Researcher: The target is a STAS/SEC14 domain-containing protein from Saprospira, and its site mixes greasy side chains with hydroxyls, amides and acids. How does a 65-residue helical minibinder cover the first kind without stranding the rest?

The target sequence is MDNFMELKGISLHYHPKEHFIEGKFTGVALIDTGAQAMQAIIATIEKHNCPYVFFDVSETLSMLTTAENFEFATSLMEMGFLDDRYRWSIYYKADPHIYEMLHNVIKMQSIAHLYIDNDKESAMKWLMDQKNS

The starting binder is MDEEELSKEVAESFFSFYKRNGRPSSRSRAALVFFIWFLYMELVQRKGYDPETVSRVMLRALESL

Co-folded model of the target and the binder:
């Protein structure tokens, strides 16, 4: 009951047994809907004192321009979403080249608190492993 | 396909992002990952650029930062 929230294309579900937040975003990613999603996720993290987020964007369509992408990424940073106290595992489905590229970028930037993969089981396992570190 | 022009635009975009958000931190580096990810989606999914070409161009641009 208190563990579920739904807001225009985003659903958030706190799993008390596993102690993680499961989110899913469906539909078209626009700058306003992205901001609303970010605020809802932060509120859910704070409500349940749970910094472990699995986020399913496998059905999301991005319609952001380059300038909007720039602004959105900057907003994630400024809102504290990308603090290394959180653990983000993101399930994203696309062509194989993006995962090879993103894995390389994450490695080159020495990022330990973010994981993006096209395999749901691998993304979930990574997140559960973060809880045991 | 206009790979040289794409390389220029991507490199300029990364430089602008780094200049704006370039304070070294895990937070600013993670933000660059999201920018790269979303820019990839724009180039490949909306503008129809070749995924392998975009990936190669982006990794080269990142190495030059």
């Amino acid at each position: 009951m208190d563990n579920f929230m739904e807001l225009k294309g985003i659903s958030l579900h706190y799993h008390p047994k596993e102690h993680f937040i499961e989110g899913k975003f469906t539909g078209v990613a626009l700058i306003d809907t992205g901001a609303q999603a970010m605020q809802a996720i932060i509120a859910t993290i704070e409500k349940h004192n749970c910094p472990y987020v699995f986020f399913d964007v496998s059905e999301t369509l991005s319609m952001l321009t380059t300038a909007e992408n720039f602004e959105f990424a900057t907003s994630l940073m400024e809102m504290g979403f990308l603090d290394d106290r959180y653990r983000w595992s993101i399930y994203y489905k696309a062509d194989p080249h993006i995962y090879e590229m993103l894995h390389n970028v994450i490695k080159m930037q020495s990022i330990a608190h973010l994981y993006i993969d096209n395999d749901k089981e691998s993304a979930m396992k990574w997140l559960m492993d973060q809880k045991n570190s | 396909m206009d790979e040289e022009e794409l390389s220029k635009e991507v490199a300029e975009s990364f430089f602008s992002f780094y200049k704006r958000n370039g304070r070294p931190s895990s937070r600013s580096r993670a933000a660059l990952v999201f920018f790269i990810w979303f820019l990839y989606m724009e180039l490949v999914q909306r503008k129809g650029y070749d995924p392998e070409t975009v990936s190669r161009v982006m990794l080269r641009a990142l190495e030059s930062l």

Modeller: Every structure and binding change here is computed from predicted interfaces, not measured. Each variant is compared with its parent, the best binder so far.

Researcher: Take A to P at position 31, L to I at 39 and E to D at 52. Does this bind more poorly, as my colleague thinks?

Modeller: Yes, it is predicted to. Binder D52 gains a hydrogen bond to target H97, but I39 loses target T66, and binder R27 loses its packing and its salt bridge to target D83. Proline may strain helix 2, though its effect is not isolated.

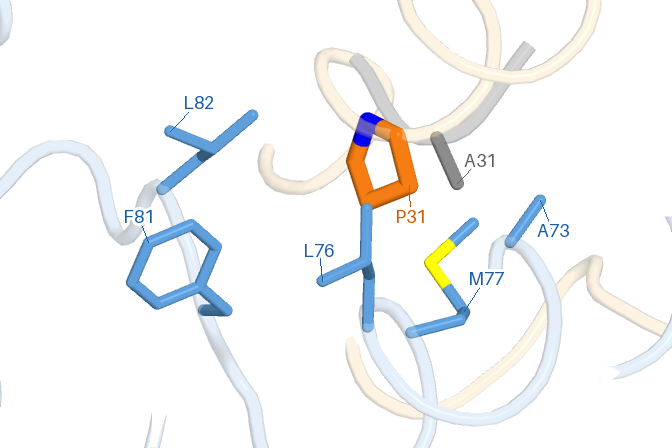
A to P at position 31 near target L76 and M77, with the old side chain gray, the new orange and target residues blue. In every panel, a dashed line is a polar contact in that particular model; the discussion ignores those that don't recur across predictions.

Researcher: Compare F to K at position 34 plus L to R at 62 with the parent. Which binds more tightly?

Modeller: The parent, by a large predicted margin. Its F34 rests against target L76, L82, I90 and L114, and its L62 against V105 and M108. The variant cannot be placed reliably, so I can only infer that charges suit these greasy patches poorly.

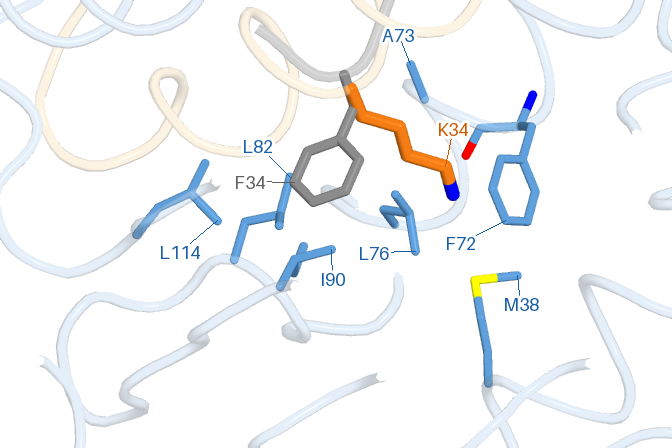
F to K at position 34, overlaid on the parent's pose, near target L76, L82 and I90.

Researcher: Would N to V at position 21 with W to D at 37 be a stronger or weaker candidate?

Modeller: Neither; predicted binding seems equivalent. Binder V21 loses a hydrogen bond to target T74. D37 gives up tryptophan's reach to target V57, I90 and I116 but hydrogen-bonds to Y92, which may compensate. The parent stays.

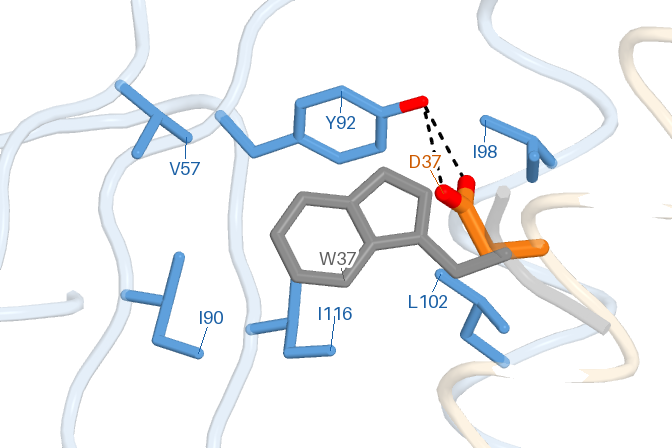
W to D at position 37, among target V57, Y92 and L102.

Researcher: My colleague expects R to K at both positions 20 and 27 to weaken binding. Does it?

Modeller: No, computed binding is comparable, and the parent stays. Binder K20 still meets target F70. K27 keeps target M77 but loses L82 and the D83 salt bridge, suggesting that bridge is dispensable here.

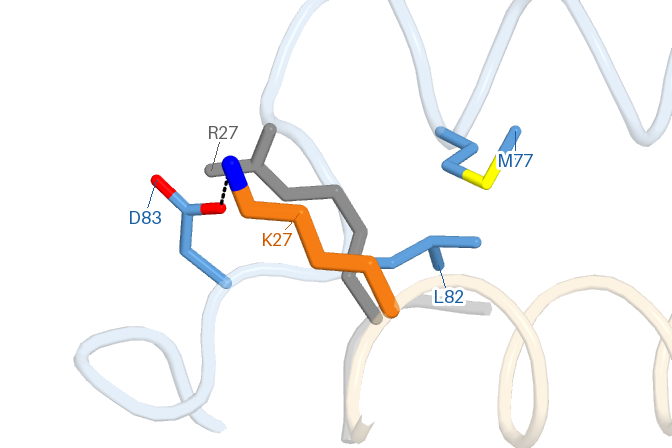
R to K at position 27, beside target M77, L82 and D83.

Researcher: Which binds more tightly, the parent or a variant with M to Q at position 41, Q to F at 45 and L to S at 59?

Modeller: The parent, in the prediction. The hydrogen bond to target Y92 passes from binder position 45 to 41, leaving F45 without a lasting partner. Small S59 only grazes target M101, where leucine covered M101 and N104, so lost packing may contribute.

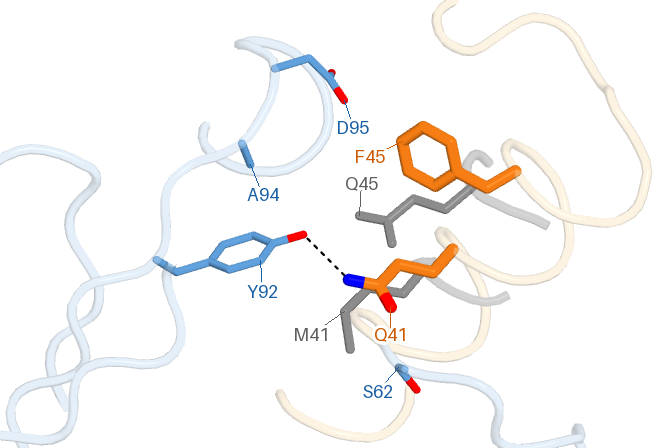
M to Q at position 41 and Q to F at 45, near target S62 and Y92.

Researcher: Is the candidate stronger or weaker with S to A at position 16, N to F at 21 and S to V at 26?

Modeller: Stronger, by prediction, and it becomes the parent. Binder F21 trades the hydrogen bond to target T74 for packing across F70, T74 and M77. Binder A16 settles against target F70 and V26 against target D84, which the serines only brushed. Broader nonpolar coverage plausibly helps, but no substitution can take sole credit.

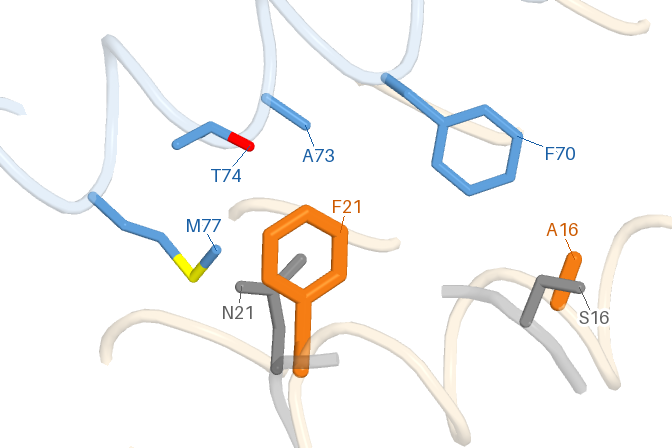
N to F at position 21 and S to A at 16, near target F70, T74 and M77.

Researcher: Consider L to A at position 6, F to L at 38 and M to E at 41. Is my colleague right to expect poorer binding?

Modeller: Yes, modelled binding is weaker. Binder position 6 has no stable target contact either way. L38 keeps target L64, N69 and F72 but loses S62, while E41 adds a hydrogen bond to target Y92. Losing the ring may outweigh that bond.

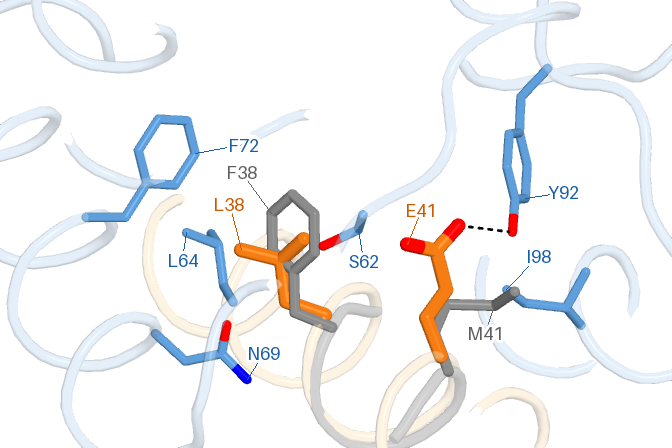
F to L at position 38 and M to E at 41, near target S62, F72 and Y92.

Researcher: Compare M to E at position 41 plus E to D at 42 with the parent. Which holds more tightly?

Modeller: Neither; the predictions look equivalent, so the parent stays. Binder E41 again bonds to target Y92, while the shorter D42 loses the hydrogen bond to target T66. A gain and a loss may cancel.

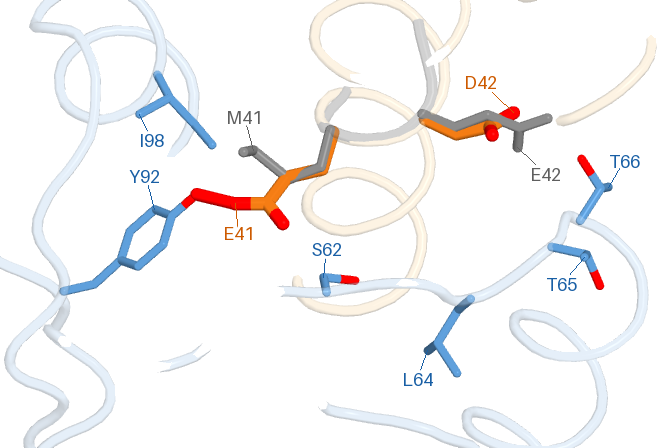
M to E at position 41 and E to D at 42, near target T66 and Y92.

Researcher: Would F to H at position 21 with F to E at 34 strengthen or weaken binding?

Modeller: Weaken it, the model suggests. Binder H21 hydrogen-bonds to target T74 but abandons F70 and M77. E34 loses target L82, I90 and L114 and lies against A73, L76 and F81, probably poor company for a carboxylate.

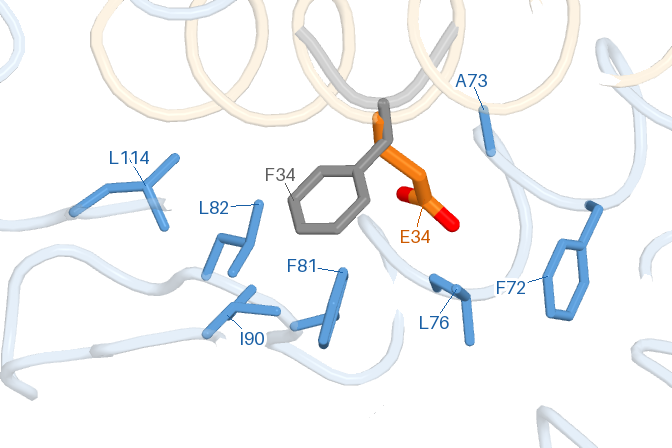
F to E at position 34, near target A73, L76 and F81.

Researcher: My colleague suspects that F to L at position 38 with E to D at 42 binds less well. Your opinion?

Modeller: The prediction agrees. Binder D42 keeps the hydrogen bond to target T66 this time, while L38 again loses target S62. Leucine may fill that space less fully, though the contact changes are small.

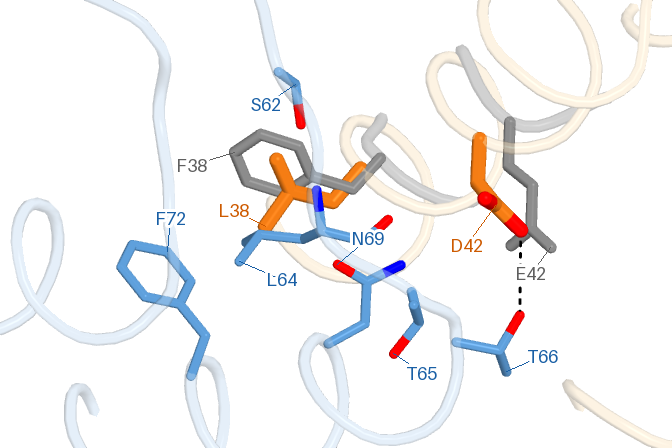
F to L at position 38 and E to D at 42, near target S62, T66 and F72.

Researcher: Set A to V at position 16, V to T at 26 and L to I at 62 against the parent. Which binds more tightly?

Modeller: The parent is expected to. Binder V16 keeps target F70, but T26 slips from target D84, and I62 holds target M108 without V105. Thinner packing at these outlying positions could explain it.

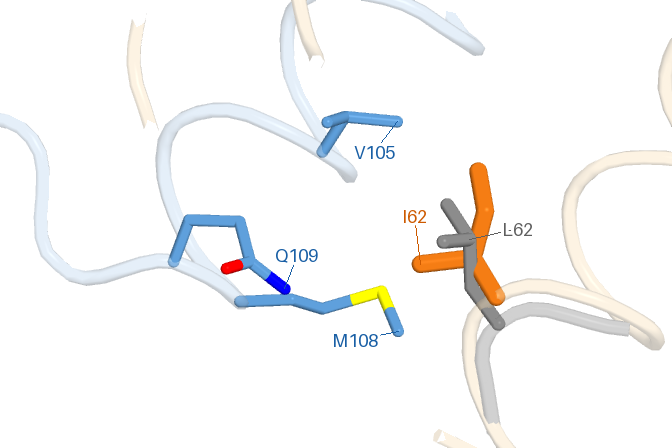
L to I at position 62, beside target V105 and M108.

Researcher: Would R to F at position 27 with F to L at 38 make a stronger or weaker candidate?

Modeller: Far weaker, as modelled. Binder F27 lies against target M77, L82 and D83, but cannot form arginine's salt bridge to D83 or its hydrogen bond to the M77 backbone. L38 loses target S62 again, and the losses may compound.

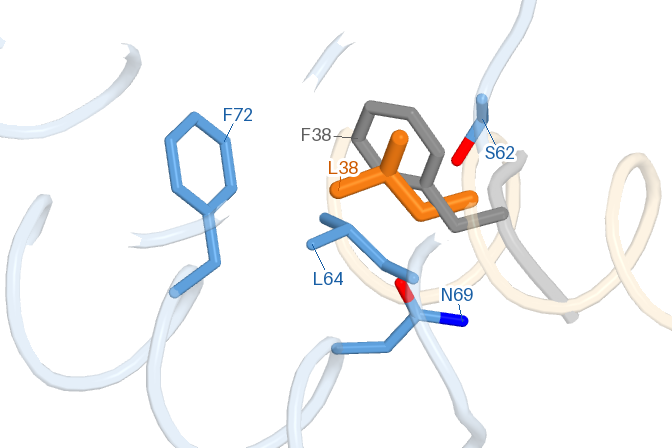
F to L at position 38, near target S62, L64 and F72.

Researcher: Take P to D at position 24 and M to E at 41. Is binding poorer, as my colleague thinks?

Modeller: No, it is predicted to be far stronger, and this becomes the parent. Binder E41 replaces methionine's packing against target Y92 with a hydrogen bond, a natural pairing of carboxylate and hydroxyl. Loop position 24 has no persistent target contact before or after. Earlier E41 variants make that bond without improving, so contacts alone don't explain the gain.

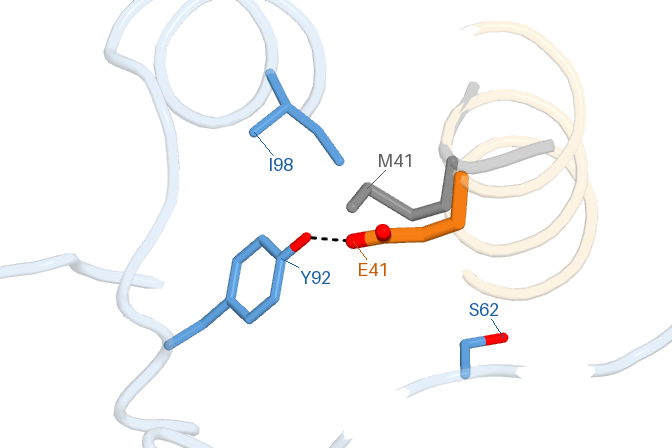
M to E at position 41, near target S62, Y92 and I98.

Researcher: Which binds more tightly, the parent or a variant with R to L at position 29, F to V at 34 and P to Q at 51?

Modeller: The parent, by a wide computed margin. Binder L29 loses the hydrogen bond to the backbone of target Q109. V34 touches target F72 and L76 but no longer L82, I90 or L114. A new hydrogen bond from Q51 to target D95 apparently cannot compensate.

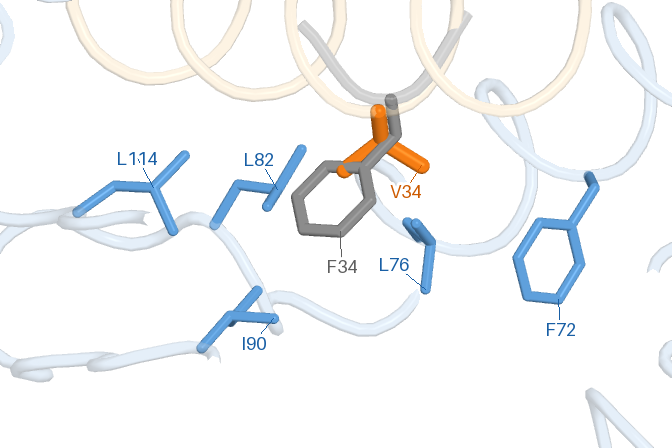
F to V at position 34, near target F72, L76 and L82.

Researcher: Is binding stronger or weaker with A to L at position 31, I to H at 36 and E to N at 42?

Modeller: Much weaker, the prediction says. Binder L31 touches more of the target, and H36 keeps target M101 and V105, but N42 loses glutamate's hydrogen bonds to the side chain and backbone of target T66. That loss, crowding by leucine or histidine's polarity could each contribute.

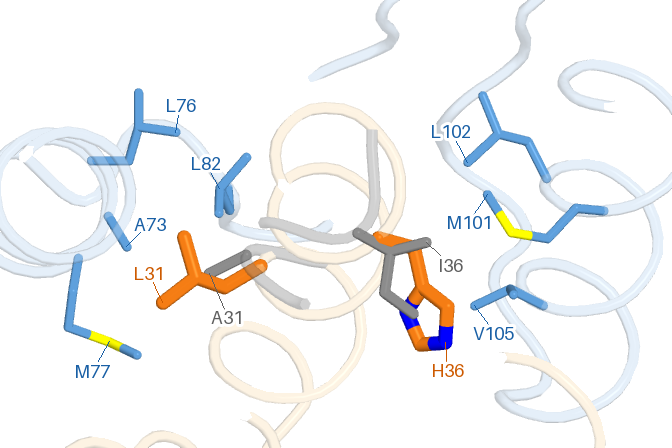
A to L at position 31 and I to H at 36, near target L76, M77, M101 and V105.

Researcher: Does F to I at position 34 with I to S at 36 bind more poorly, as my colleague expects?

Modeller: No, predicted binding is stronger, and both substitutions carry forward. Binder I34 stays hydrophobic against target F72 and L76, giving up L82, I90 and L114. S36 keeps target M101 but loses V105. Elsewhere, binder A31 gains target M77 and binder Y40 gains target H97, so the helix may sit differently. Valine at 34 has the same partners in a much poorer variant, so that contact pattern doesn't explain the gain.

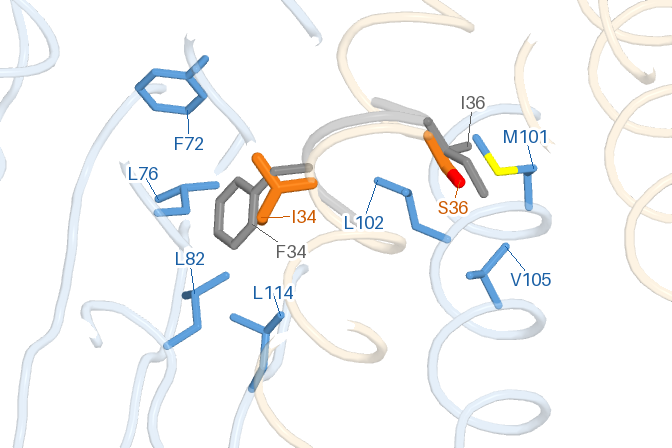
F to I at position 34 and I to S at 36, near target F72, L76 and M101.

Researcher: Would F to Y at position 17 with F to L at 38 be stronger or weaker?

Modeller: Neither; modelled binding is similar, and the parent stays. Either ring at binder position 17 only skims target F70 and A73. L38 keeps target F72 and exchanges L64 for N69, so leucine seems tolerable in this setting.

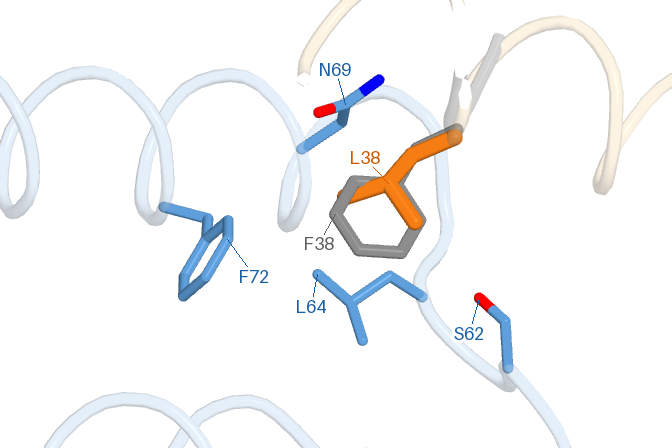
F to L at position 38, near target L64, N69 and F72.

Researcher: Which design is best overall?

Modeller: The one carrying A16, F21, D24, V26, I34, S36 and E41. It is predicted to bind far better than the start, with a confidently modelled interface.

Its sequence is MDEEELSKEVAESFFAFYKRFGRDSVRSRAALVIFSWFLYEELVQRKGYDPETVSRVMLRALESL

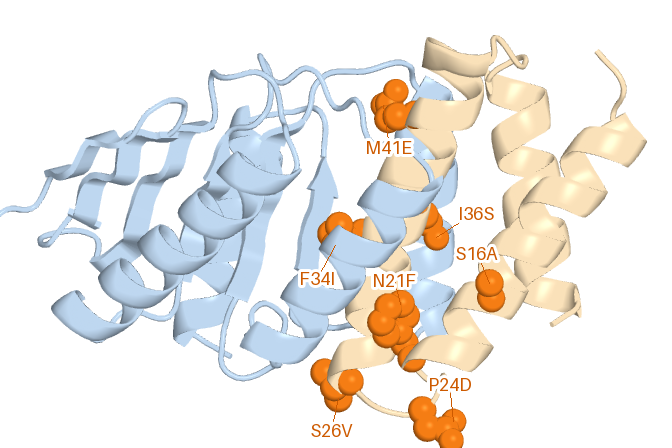
The final complex, with the target pale blue, the binder pale orange and side chains that differ from the start as orange spheres.

Researcher: What does this target want from a binder?

Modeller: The predictions favor a hydrophobic face on helix 2: I34 against target F72 and L76, F38 against target L64 and F72, and W37 reaching target V57, I90 and I116, although one variant tolerates aspartate there. Nonpolar binder A16 and F21 cover target F70, while leucines 59 and 62 cover target M101 and V105.

Around that face they favor polar partners: binder E41 for target Y92, best alongside binder D24; E42 for target T66; R29 for the target Q109 backbone; and a basic residue at 27 near target M77 and D83.

They disfavor variants with a charge at binder position 34, proline or leucine at 31, or phenylalanine at 27, and no variant with leucine at 38 improves. Because the substitutions come in groups, each preference remains an inference.